Mutational analysis of a minibinder against a hypersensitive response-inducing protein

The target is a hypersensitive response-inducing protein from Hypoxylaceae.

Target sequence: MKFSAAAVLFAAAAAAGSVAERDAVFSVSSFSAGCMRHSTQCVYHFFLSSPGAGEAKPVECSAPGPAGPNGELPEIKQGKCTDAAKSFNVAKVAEGLNFSVTSGEQTASHLIPKSQLVTSDEPNNVVQNYNGPTSFELTQ

Starting binder sequence: DERRRAFFAFVRFFFEVRKRGELSEDELDIIFELFLDLFFNGKPVFKSERSRRLFFRFHRRFLRYEEENQ

All structures and effects on binding described here are computed predictions, not measurements.

1. V11T replaces Val11, which in helix 1 of the starting binder, the initial template, rests against target strand residues Val43 and His45. The predicted interaction suffers greatly, and no reliable binding mode emerges. Threonine is similar in size to valine, so the likely cost is burying a hydroxyl in place of a methyl group.

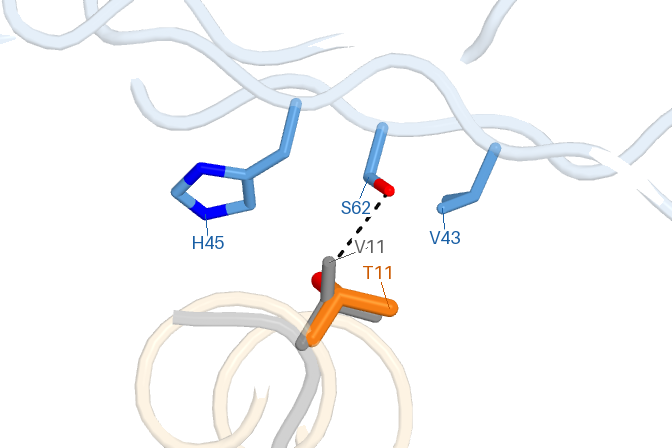
V11T beside target Val43, His45 and Ser62, with the old side chain gray, the new one orange and target residues blue. These views use one predicted model apiece and draw its polar contacts as dashes; the text counts only contacts that most of the models share.

2. R5Q and F7V alter helix 1, where Arg5 touches target Thr82 near the like-charged Lys57, and Phe7 lies on target Pro64. The predicted effect on binding, judged against the template, is a large reduction. The binder's placement becomes uncertain. Lost aromatic packing on proline may contribute, but the mutations are not separated.

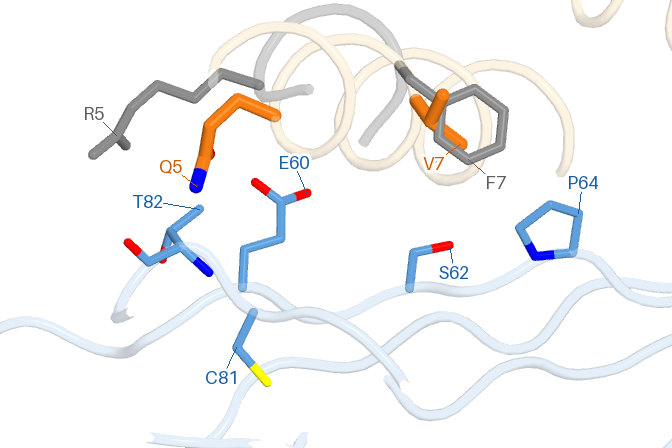
F7V and R5Q, laid onto the template's pose, near target Ser62, Pro64 and Thr82.

3. E66I changes a helix 3 glutamate that has no consistent contact with the target. The variant shows reduced predicted binding and cannot be placed reliably. The contacts do not explain this loss.

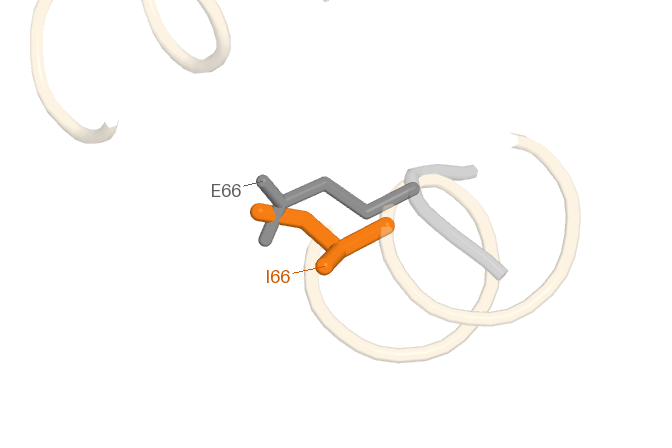
E66I, with no target residue close enough to draw.

4. R4M replaces an arginine that grazes target Lys80 and Cys81, while E67R changes a helix 3 position outside the interface. As modeled, the pair appears to enhance binding, and the variant becomes the template. Binder Met4 settles against target Lys80, and binder Arg67 makes no lasting contact. An uncharged side chain plausibly suits the neighboring lysine better, although either mutation could contribute.

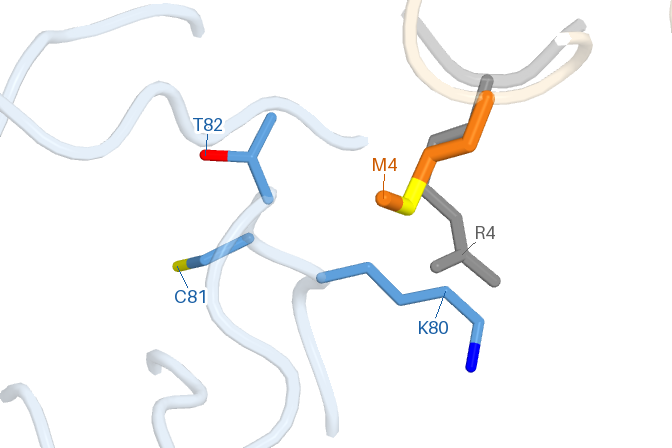
R4M beside target Lys80, Cys81 and Thr82.

5. F13L alters a helix 1 residue with no regular partner on the target. Predicted binding surpasses that of the template, and the mutation is carried forward. The leucine also stays clear of the target, leaving the gain unexplained by contacts.

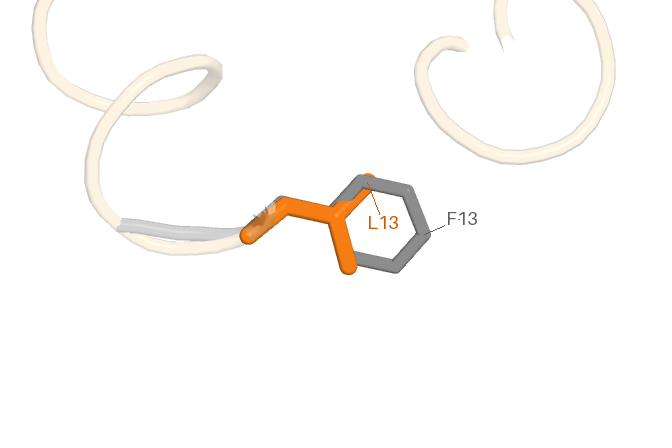
F13L, with no target residue within drawing distance.

6. R5A, R12V, L36S and F40N span helices 1 and 2. Binder Arg5 touches target Thr82, and binder Arg12 lies across target His45 and Phe47 while forming a salt bridge with Glu60. Binder Leu36 and Phe40 meet target Pro64, the leucine also reaching Gln41. Together the mutations make for a much worse predicted binder, with no dependable pose. Shortening all these side chains probably sacrifices both packing and the charge pair.

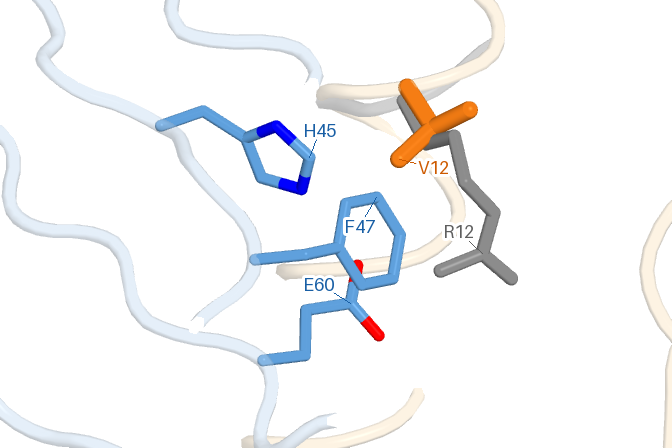
R12V beside target His45, Phe47 and Glu60.

7. F14L replaces a helix 1 ring that rests on target Met36. The predicted interaction suffers. Leucine still reaches Met36, but binder Asp29 loses its hydrogen bonds to target Ser39 while gaining contact with Arg37. The larger ring may help seat the binder against this target loop.

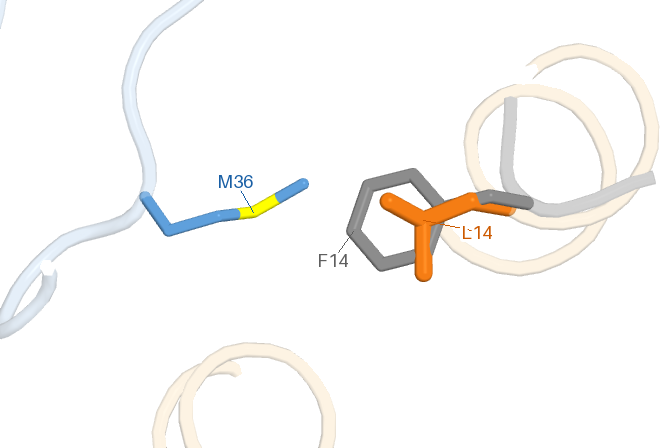
F14L beside target Met36.

8. M4R and R5K change binder Met4, now against target Lys80, Cys81 and Thr82, and binder Arg5, which also touches Thr82. The computed effect on binding is a reduction. Binder Arg4 retains only the Lys80 contact, and binder Lys5 has no stable partner, suggesting a looser hold at the start of helix 1.

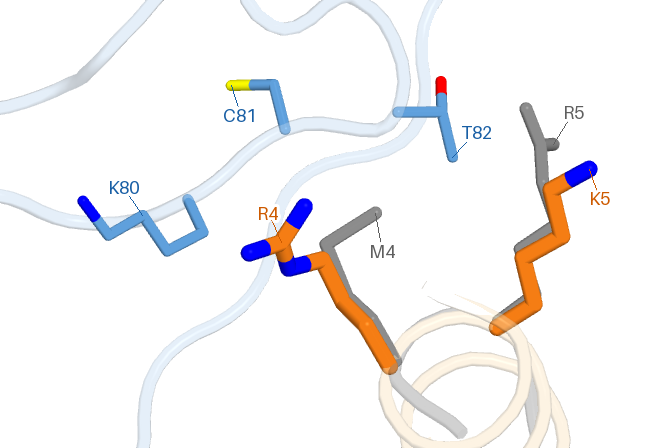
M4R and R5K beside target Lys80, Cys81 and Thr82.

9. A9S, V11N, R12D and F14W alter helix 1 residues that respectively graze target Glu60, cover Val43 and His45, engage His45, Phe47 and Glu60, and touch Met36. The variant shows greatly reduced predicted binding. The pose shifts: binder Asn11 hydrogen-bonds to target Glu60, binder Asp12 sits near that same acid, and binder Ser9 and Trp14 lack stable contacts. Repulsion in place of a salt bridge and lost nonpolar packing are both plausible causes.

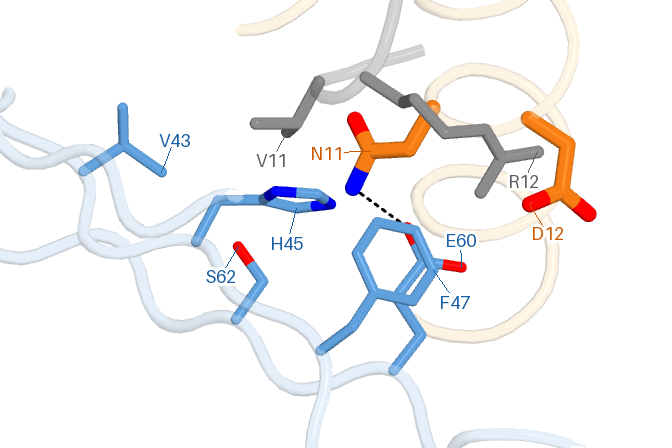
V11N and R12D near target Val43, His45, Phe47 and Glu60.

10. M4R and E33L replace the methionine lying on target Lys80, Cys81 and Thr82 and a helix 2 glutamate without a consistent partner. As modeled, the pair appears to leave binding about the same, and the template is retained. Binder Arg4 hydrogen-bonds to the backbone of target Cys81, and binder Leu33 meets target Ser39. The mutations may each be neutral or may offset one another.

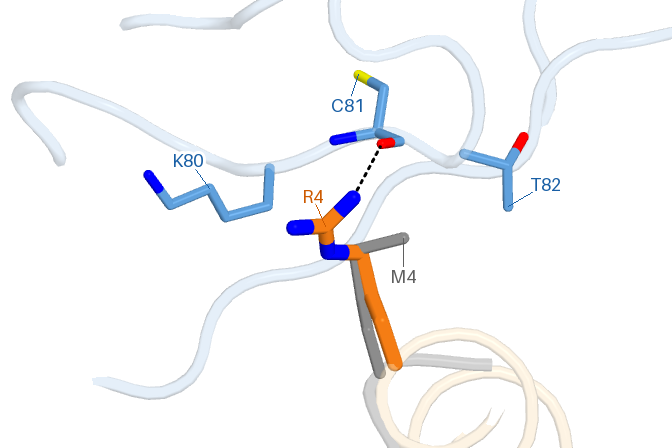
M4R beside target Lys80, Cys81 and Thr82.

11. D26E and D29E in helix 2 accompany S48D and F56R outside the interface. Binder Asp26 brushes target His38, while binder Asp29 touches target Met36 and His38 and hydrogen-bonds to the Arg37–Ser39 backbone and the Ser39 side chain. Predicted binding trails that of the template. Binder Glu26 disengages, and Glu29 keeps only its backbone hydrogen bonds to target His38 and Ser39, although binder Glu33 gains a bond to Ser39. The longer acid at position 29 may fit this loop less well.

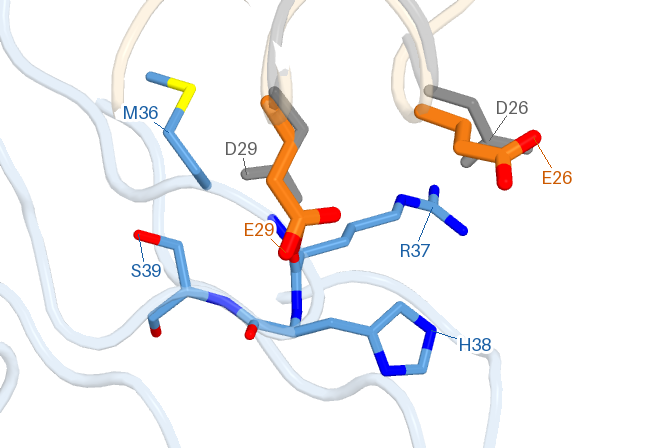
D29E and D26E beside target Met36, Arg37, His38 and Ser39.

12. V11T returns on the current template, where the valine still covers target Val43 and His45. The mutation makes for a much worse predicted binder. Threonine keeps only the His45 contact, and binder Met4 and Arg5 both lose target Thr82. This again suggests that the site prefers a nonpolar side chain.

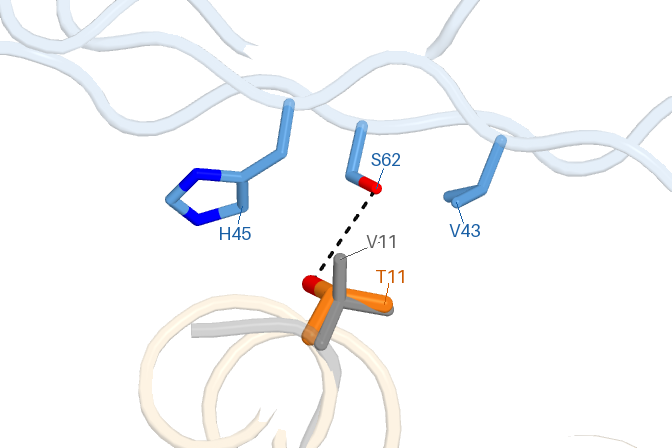
V11T near target Val43, His45 and Ser62.

13. F15H, D26E, D29L and F40Y are combined. Binder Phe15 covers target Ser32, Ala33, Val43 and His45, the two aspartates face the target's Arg37–Ser39 loop, and binder Phe40 touches target Pro64. The predicted interaction suffers severely, and no trustworthy pose results. A more polar ring on the strands and lost hydrogen bonds to the loop could both contribute.

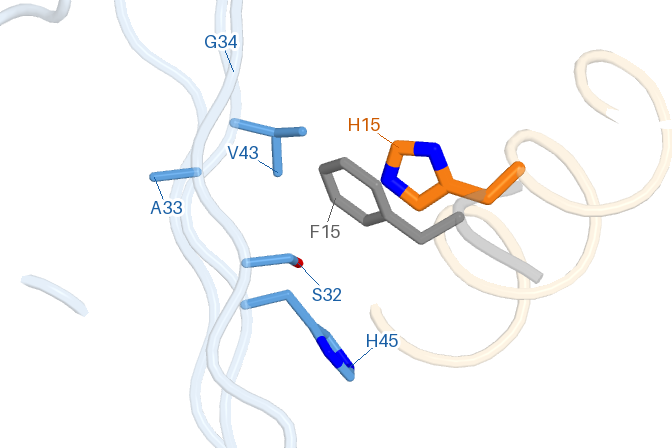
F15H near target Ser32, Ala33, Val43 and His45.

14. D29L alone replaces the aspartate that hydrogen-bonds to the target's Arg37–Ser39 loop. The predicted effect on binding is a large reduction. Leucine still touches target Met36 and His38 but its side chain cannot accept hydrogen bonds, and binder Phe40 leaves target Pro64. Packing apparently cannot substitute for a carboxylate facing backbone amides.

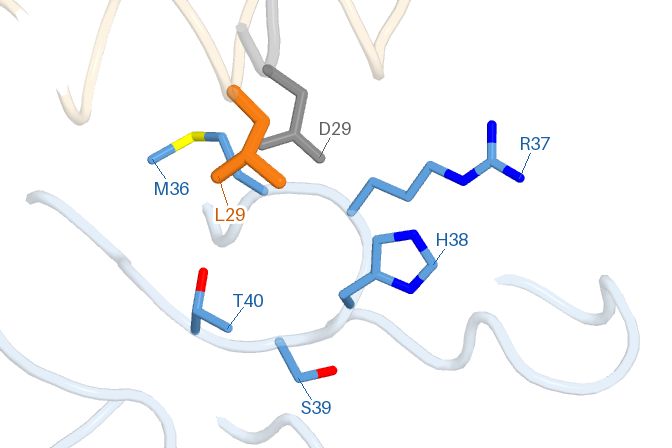
D29L beside target Met36, Arg37, His38 and Ser39.

15. E33L alone changes the helix 2 glutamate that lacks a consistent target contact. The variant shows improved predicted binding and becomes the template. Binder Leu33 rests on target Ser39, probably extending the packed surface. The gain suggests that M4R canceled a benefit in variant 10.

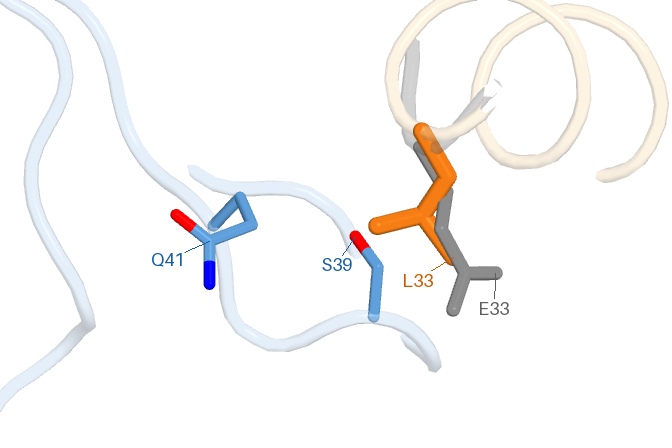
E33L beside target Ser39 and Gln41.

16. F35H, L36K, L38F and R50E alter helices 2 and 3. Of the old residues, only Leu36 engages the target, at Gln41 and Pro64. As modeled, the set appears to enhance binding, and all four mutations are carried forward. Binder Lys36 keeps both contacts, presumably through its hydrocarbon stem, while the others remain outside the interface. No new contact accounts for the gain.

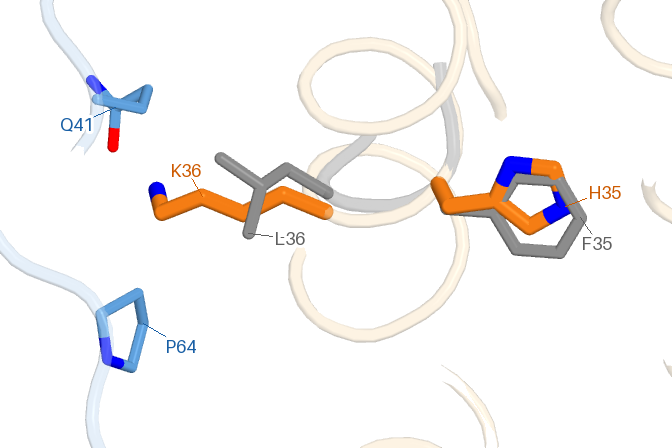
L36K and F35H with target Gln41 and Pro64.

17. V11T and L13F change the valine on target Val43 and His45 and a leucine without a target partner. Predicted binding trails that of the template. Binder Thr11 keeps both contacts, and binder Phe13 makes none. Variants 1, 5 and 12 suggest that both the hydroxyl and the restored ring carry a cost.

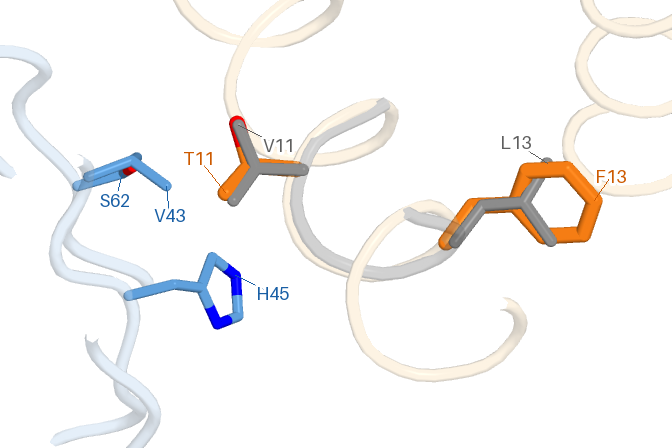
V11T and L13F with target Val43, His45 and Ser62.

18. V11T, R18K, K36Y and F62L replace residues that respectively cover target Val43 and His45, hydrogen-bond to Asn129, touch Gln41 and Pro64, and lie outside the interface. The combination makes for a worse predicted binder. Binder Thr11 and Tyr36 preserve the packing, and the threonine adds a hydrogen bond to target Ser62. However, binder Lys18 only grazes target Asn129, and binder Asp29 releases target Ser39. These losses may outweigh the new bond, though no single mutation can be blamed.

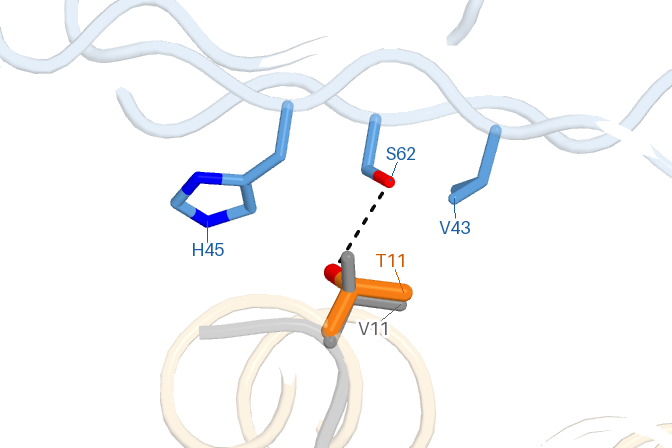
V11T beside target Val43, His45 and Ser62.

The best design overall is variant 16, which carries R4M, F13L, E33L, F35H, L36K, L38F, R50E and E67R. It is predicted to bind far better than the starting design, and its interface is modeled with confidence.

Final binder sequence: DERMRAFFAFVRLFFEVRKRGELSEDELDIIFLLHKDFFFNGKPVFKSEESRRLFFRFHRRFLRYERENQ

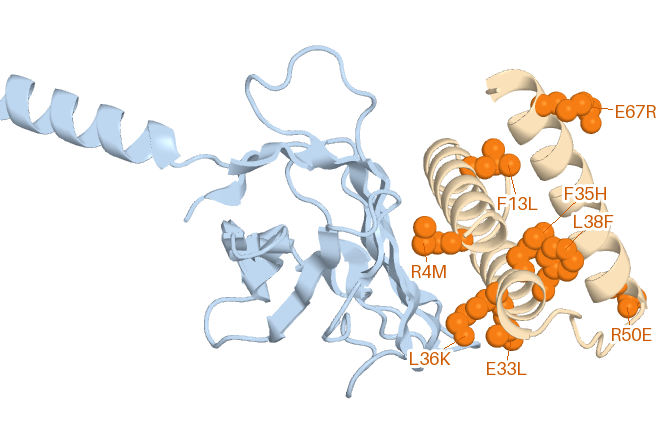
The final complex, with the target pale blue, the binder pale orange and side chains that differ from the start as orange spheres.

The predictions favor a binder that lays a largely nonpolar helix face across the target's strands. Binder position 11 suits valine against target Val43 and His45, and position 14 suits phenylalanine over leucine on target Met36. Binder Phe7, Phe15 and Phe40 add aromatic packing, while Arg12 and Arg18 pair with target Glu60 and Asn129, although these five are changed only in combinations. Binder Phe8 and Phe32 pack broadly but are untested.

At the target's Arg37–Ser39 loop, the predictions favor a short hydrogen-bond acceptor, aspartate, at binder position 29, with leucine nearby at 33. Near target Lys80, uncharged methionine appears preferable to arginine at binder position 4. The changes to avoid are a polar residue at binder position 11, a nonpolar one at 29 and, less certainly, a short or acidic side chain at 12.